# Designing a minibinder for the helical face of peptide deformylase

This site mixes greasy leucine, isoleucine and aromatic side chains with polar and charged ones. A binder must cover the former while leaving the latter either water or a new partner. The target is a sequence listed as peptide deformylase from Notothenioidei fishes, and the binder has 66 residues, with two helices facing it.

Target: MWSGFLPREEKYSGRHRLLPRFCTNCSQRLIGWLELRDLMDVYQRSVFSRSAVRKLLSPEYKALLYRIQHTLQLCVSSPTPSKWYEAIKKMEKKIKKKRRDERALKAVREFNFVLIWINELQHQNM

Starting binder: MSKKKKPKKELIKDAIELAKAYIKLAEKVYEKNDEGDEEDRARFKHAVGILNLIIFALEEAPKKLK

Nothing here was tested at the bench: all structures and binding effects are model predictions. Each mutant is compared with the baseline, the best design so far. Mutations are always in the binder, and names such as Y61 refer to the target unless marked otherwise.

## The helical contact face

The first mutant changes L to M at position 18 and H to T at position 46. The leucine, in helix 1, packs against Y61, L64, L65, I68, F111 and L115, while the histidine has no lasting contact. The predicted effect is strongly negative. The model finds no reliable placement for the binder, perhaps because flexible methionine fits this hydrophobic pocket less well, though the mutations are not separated.

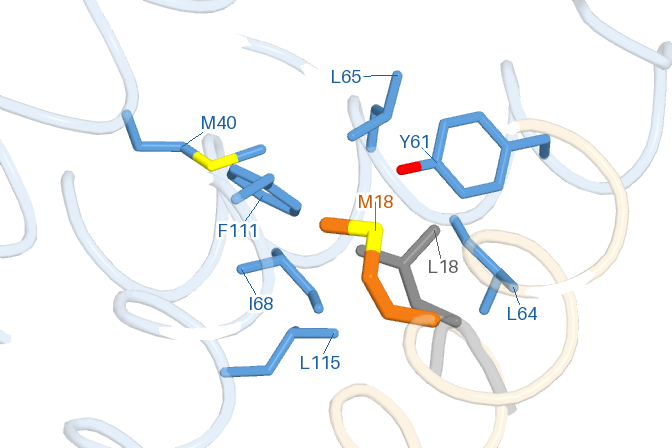
L to M at position 18 near target Y61, L65, I68 and F111, with the old side chain gray, the new one orange and target residues blue. These views use one predicted model apiece and draw its polar contacts as dashes; some don't hold up in repeat predictions, and the text doesn't count them.

Next come A to G at position 19, which grazes L115, and A to V at position 21, which rests on Y61. This mutant scores below the baseline. Its placement is uncertain; glycine and β-branched valine may both weaken the helix.

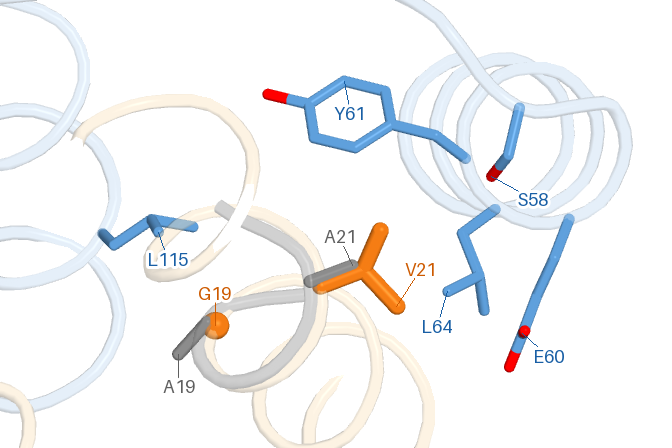
A to G at position 19 and A to V at position 21, with target E60, Y61 and L115.

P to E at position 7, a loop contact with C75, accompanies L to V at position 18 in the pocket. Computed binding goes down sharply. No dependable pose emerges. Valine may be too short, although the lost proline could also matter.

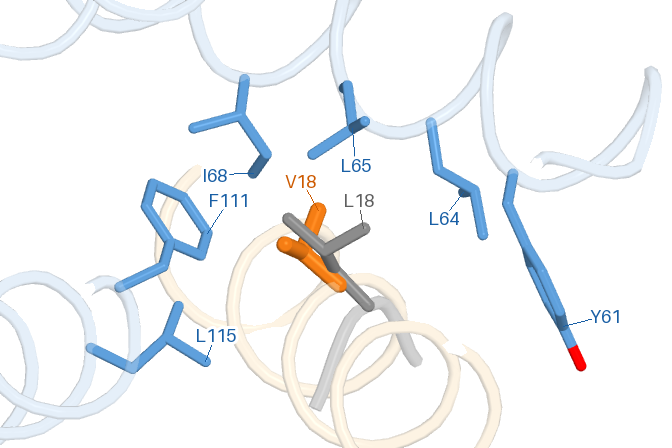
L to V at position 18, with target Y61, L65, I68 and F111.

K to Q at position 8 replaces a contact with W33 and M126, and L to Y at position 51 replaces helix 2's packing on N112, L115 and I116. By the model, this mutant is far less likely to bind. It lacks a convincing pose, possibly because tyrosine crowds the interface.

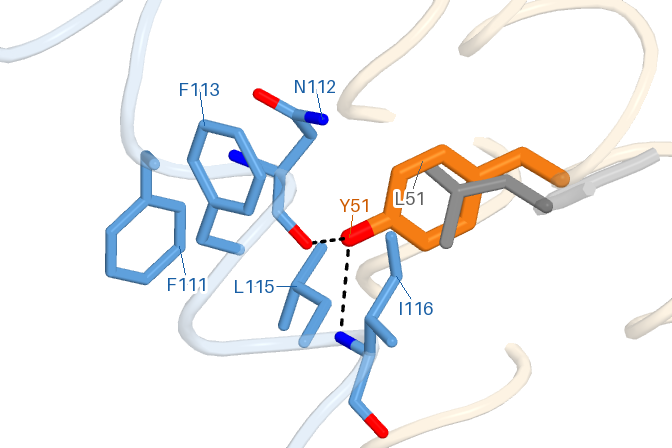
L to Y at position 51, with target N112, L115 and I116.

## Around Y61 and N112

Y to H at position 22 comes with E to D at position 35, a loop site without steady contact. The tyrosine packs on V108, F111, N112 and L115 and hydrogen-bonds to the target backbone. The predicted effect is positive, and both mutations enter the baseline. Histidine keeps that packing and the V108 backbone bond, adding hydrogen bonds to Y61 and N112. The binder shifts, and its N33 and D40 engage R109 and K106. The compact polar ring is the likelier cause, since position 35 still makes no steady contact.

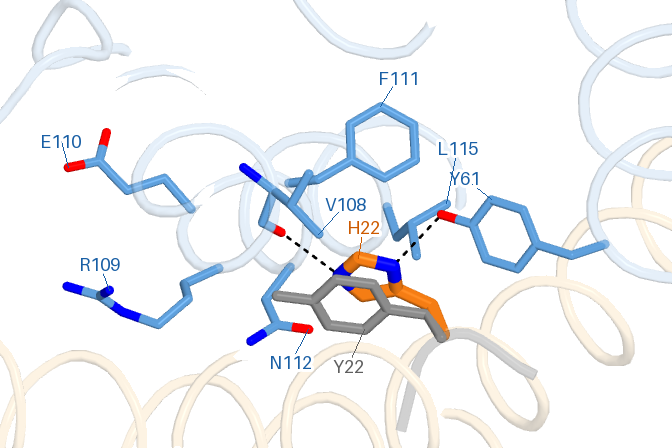
Y to H at position 22, with target Y61, V108, F111 and N112.

E to D at position 17 and Y to S at position 30 shorten side chains lying on L64 and R109, respectively. The pair is expected to hurt. Aspartate still reaches L64, but serine hardly meets R109, suggesting that lost packing contributes.

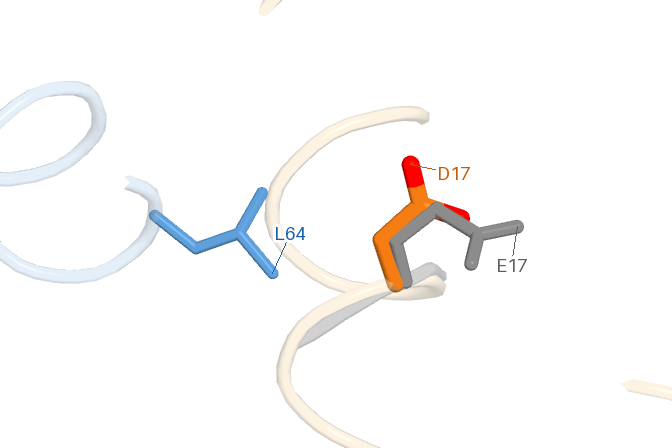
E to D at position 17, with target L64.

H to L at position 22, on its own, replaces the ring bonded to Y61, N112 and the V108 backbone. The mutant scores far below the baseline. No reliable pose remains, probably because leucine cannot supply those hydrogen bonds.

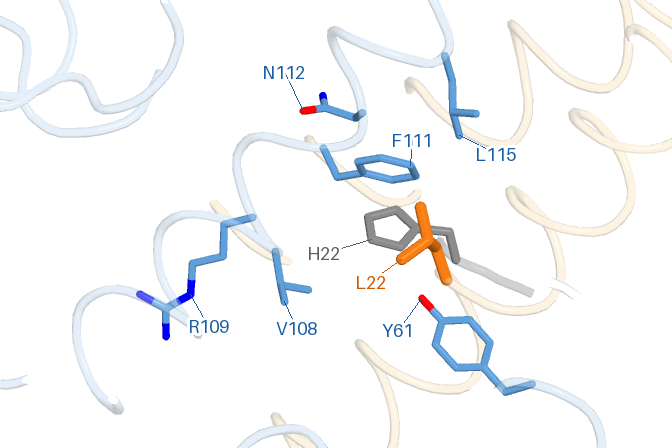
H to L at position 22, with target Y61, V108 and N112.

L to A at position 18, in the pocket, is paired with D to S at position 37, which forms a salt bridge with R15. Computed binding falls steeply. Alanine retains only L115 and the salt bridge disappears; an emptied pocket plausibly accounts for much of the loss.

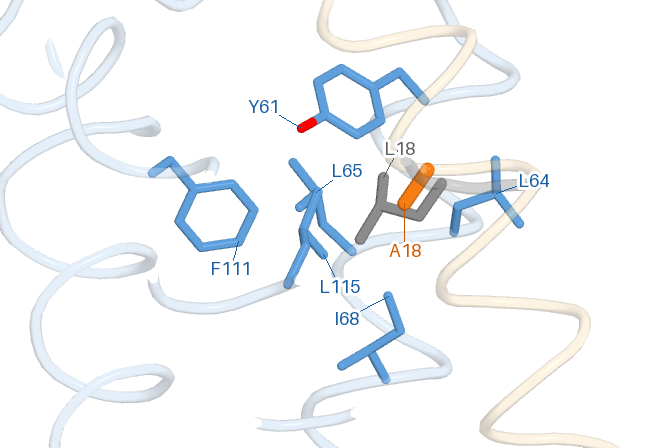
L to A at position 18, with target Y61, I68, F111 and L115.

H to F at position 22 swaps the hydrogen-bonding ring for a nonpolar one, alongside D to Q at position 35, which has no steady partner. The predicted effect is large and negative. Phenylalanine packs on the same residues without the hydrogen bonds, and the shifted binder loses links to K106 and R109. Aromatic packing alone appears insufficient.

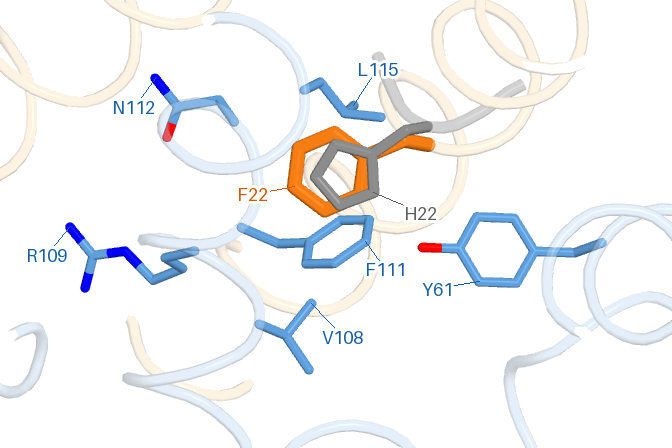
H to F at position 22, with target Y61, V108, F111 and N112.

## The flanks of both helices

R to E at position 43 is combined with L to A at position 51. The arginine pairs with E110 but sits near positive R17 and K106; the leucine covers N112, L115 and I116. Computed binding goes down. Glutamate lies against Y12 and alanine only brushes N112, so either the lost salt bridge or the lost packing could be responsible.

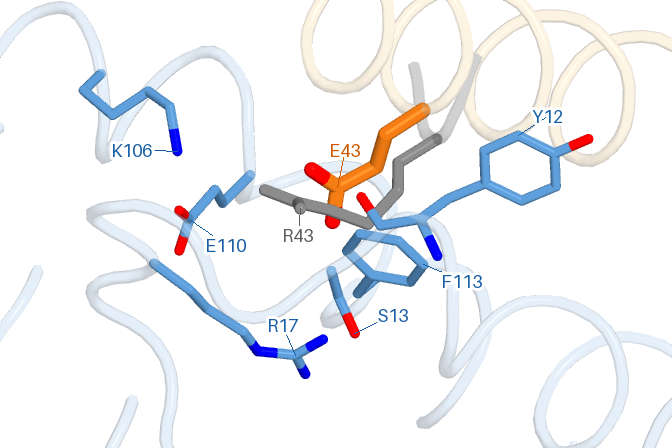
R to E at position 43, with target Y12, R17, K106 and E110.

A to L at position 21 enlarges a residue that now only skims Y61. The mutation is expected to help and is carried forward. Leucine packs on both E60 and Y61, although binder L18 loses L115. It probably supplies extra reach while suiting a helix better than the earlier valine.

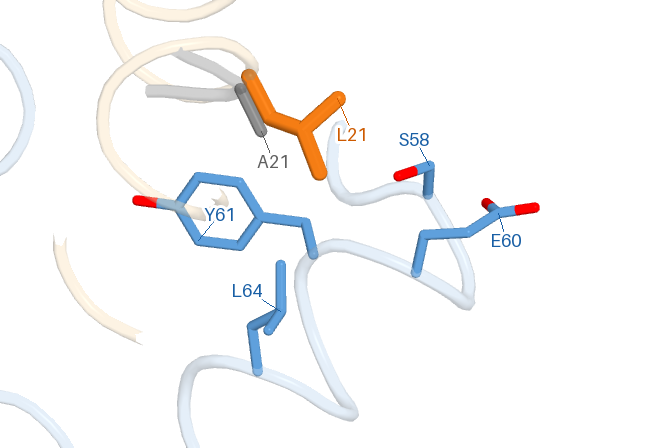
A to L at position 21, with target E60 and Y61.

The next mutant has A to K at positions 15 and 26. The former lightly contacts I68, L115 and I118, the latter R109 and N112. The model makes it much less likely to bind. Both lysines gain hydrogen bonds, at position 15 to N119 and Q122 and at position 26 to N112 and the R109 backbone, but binder H22 loses its N112 bond. Placing charges beside hydrophobic I118 and positive R109 may cost more than the bonds repay.

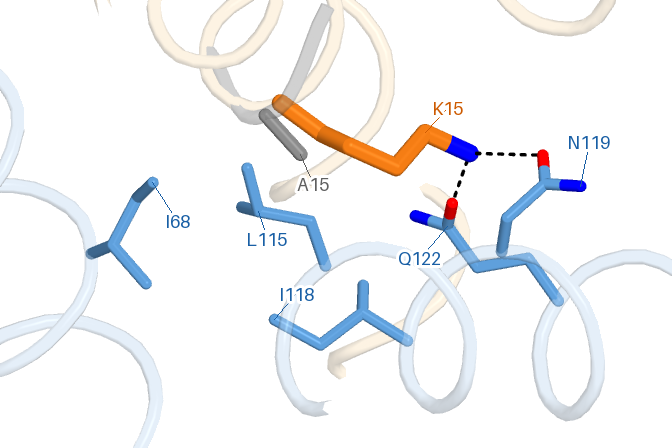
A to K at position 15, with target I118, N119 and Q122.

I to Q at position 50 puts a polar residue where isoleucine meets I116. Computed binding is essentially unchanged, and the baseline stands. Glutamine keeps the contact, suggesting that this spot tolerates polarity.

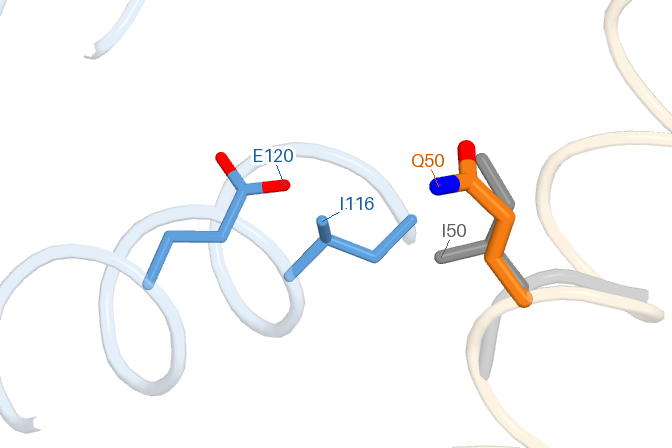
I to Q at position 50, with target I116 and E120.

H to A at position 22 removes the ring between Y61 and N112, while A to Q at position 47 lengthens a residue against N112 and F113. The mutant scores far lower. With no trustworthy pose, the missing histidine is a likely cause, though glutamine may also crowd the surface.

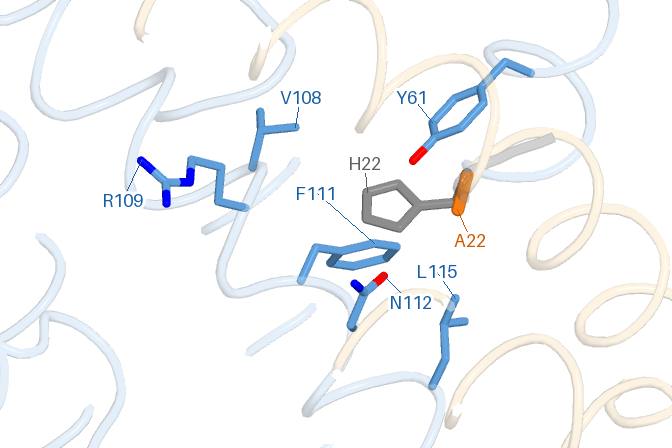
H to A at position 22, with target Y61, V108 and N112.

## The charged rim and hydrophobic groove

M to Y at position 1, which has no stable contact, joins D to Y at position 40, which forms salt bridges with K106 and R109. The predicted effect is negative. At position 40, tyrosine packs on both and hydrogen-bonds to E110, apparently a poor exchange for charge pairing.

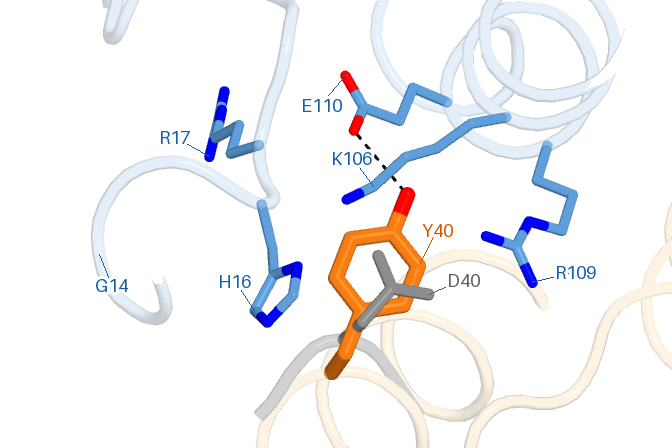
D to Y at position 40, with target K106, R109 and E110.

L to R at position 18 alters the contact with Y61, L64, L65 and I68, and K to M at position 32 alters a faint one with L56. Together they are expected to hurt badly. The model settles on no clear pose, consistent with the cost of burying a charge in the pocket.

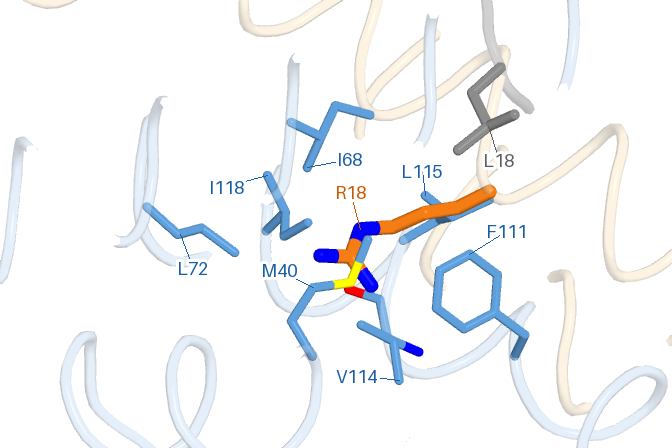
L to R at position 18, laid onto the earlier design's pose, with target I68, F111 and L115.

A to V at position 15 and A to S at position 19 replace alanines that brush L115, the former also I68 and I118. This mutant scores above the baseline and replaces it. Valine packs on I68 and I118, serine just reaches L115 and N119, and binder L18 regains L115, while a few contacts near the binder's N-terminus lapse. Better hydrophobic filling is a plausible reason, but neither mutation is tested alone.

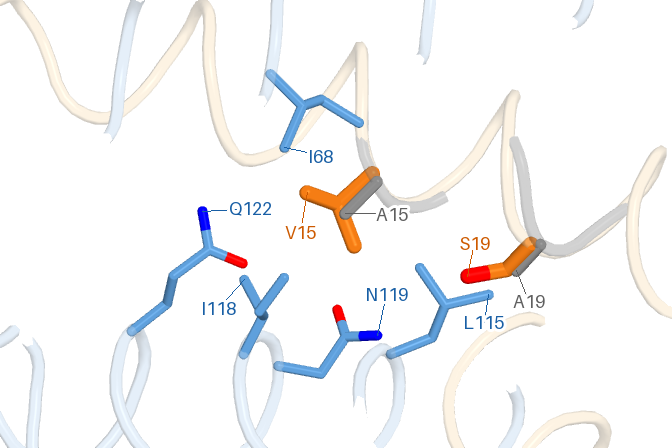
A to V at position 15 and A to S at position 19, with target I68, L115, I118 and N119.

R to E at position 43 returns by itself, with the arginine now bridging to E10 and E110 and lying against Y12, R17 and F113. The predicted effect is neutral, so arginine stays. Glutamate pairs with R17 and R21 instead, apparently an even trade. This points to alanine at position 51 in the earlier pair's decline, though the baseline has since changed.

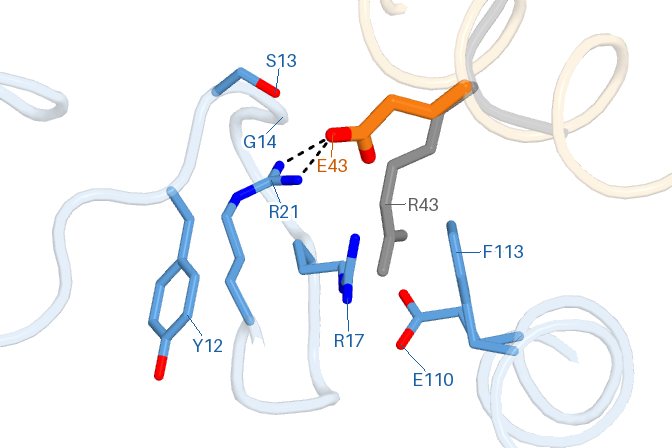
R to E at position 43, with target R17, R21 and E110.

## What the site favors

The best design carries binder V15, S19, L21, H22 and D35. It scores far above the start, and the model is confident in its interface.

Final binder: MSKKKKPKKELIKDVIELSKLHIKLAEKVYEKNDDGDEEDRARFKHAVGILNLIIFALEEAPKKLK

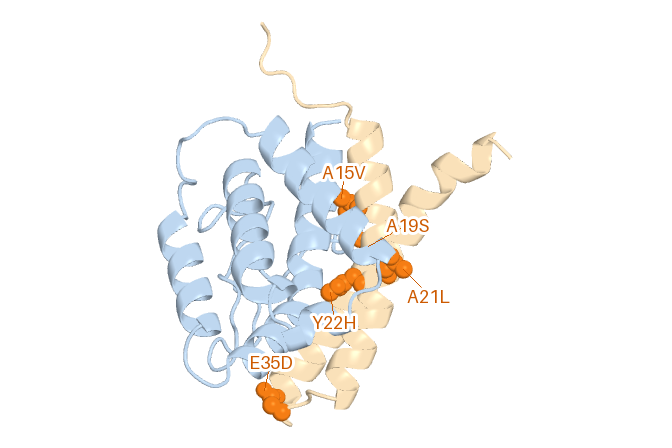
The final complex, with the target pale blue, the binder pale orange and side chains that differ from the start as orange spheres.

The predictions favor a hydrophobic stripe on helix 1: a small nonpolar residue at position 15 against I68 and I118, leucine at 18 in the pocket, and leucine at 21 over Y61. Position 22 prefers a hydrogen-bonding ring, with histidine the best tried. On helix 2, they favor an acid at 40 facing K106 and R109 and leucine at 51, while 43 accepts either charge and 50 accepts glutamine.

They argue against charges at 15 or 18, nonpolar replacements at 22, and resizing the leucines at 18 or 51. The evidence is most direct at positions 21, 22, 43 and 50, which were mutated alone; the rest is inferred from paired mutations.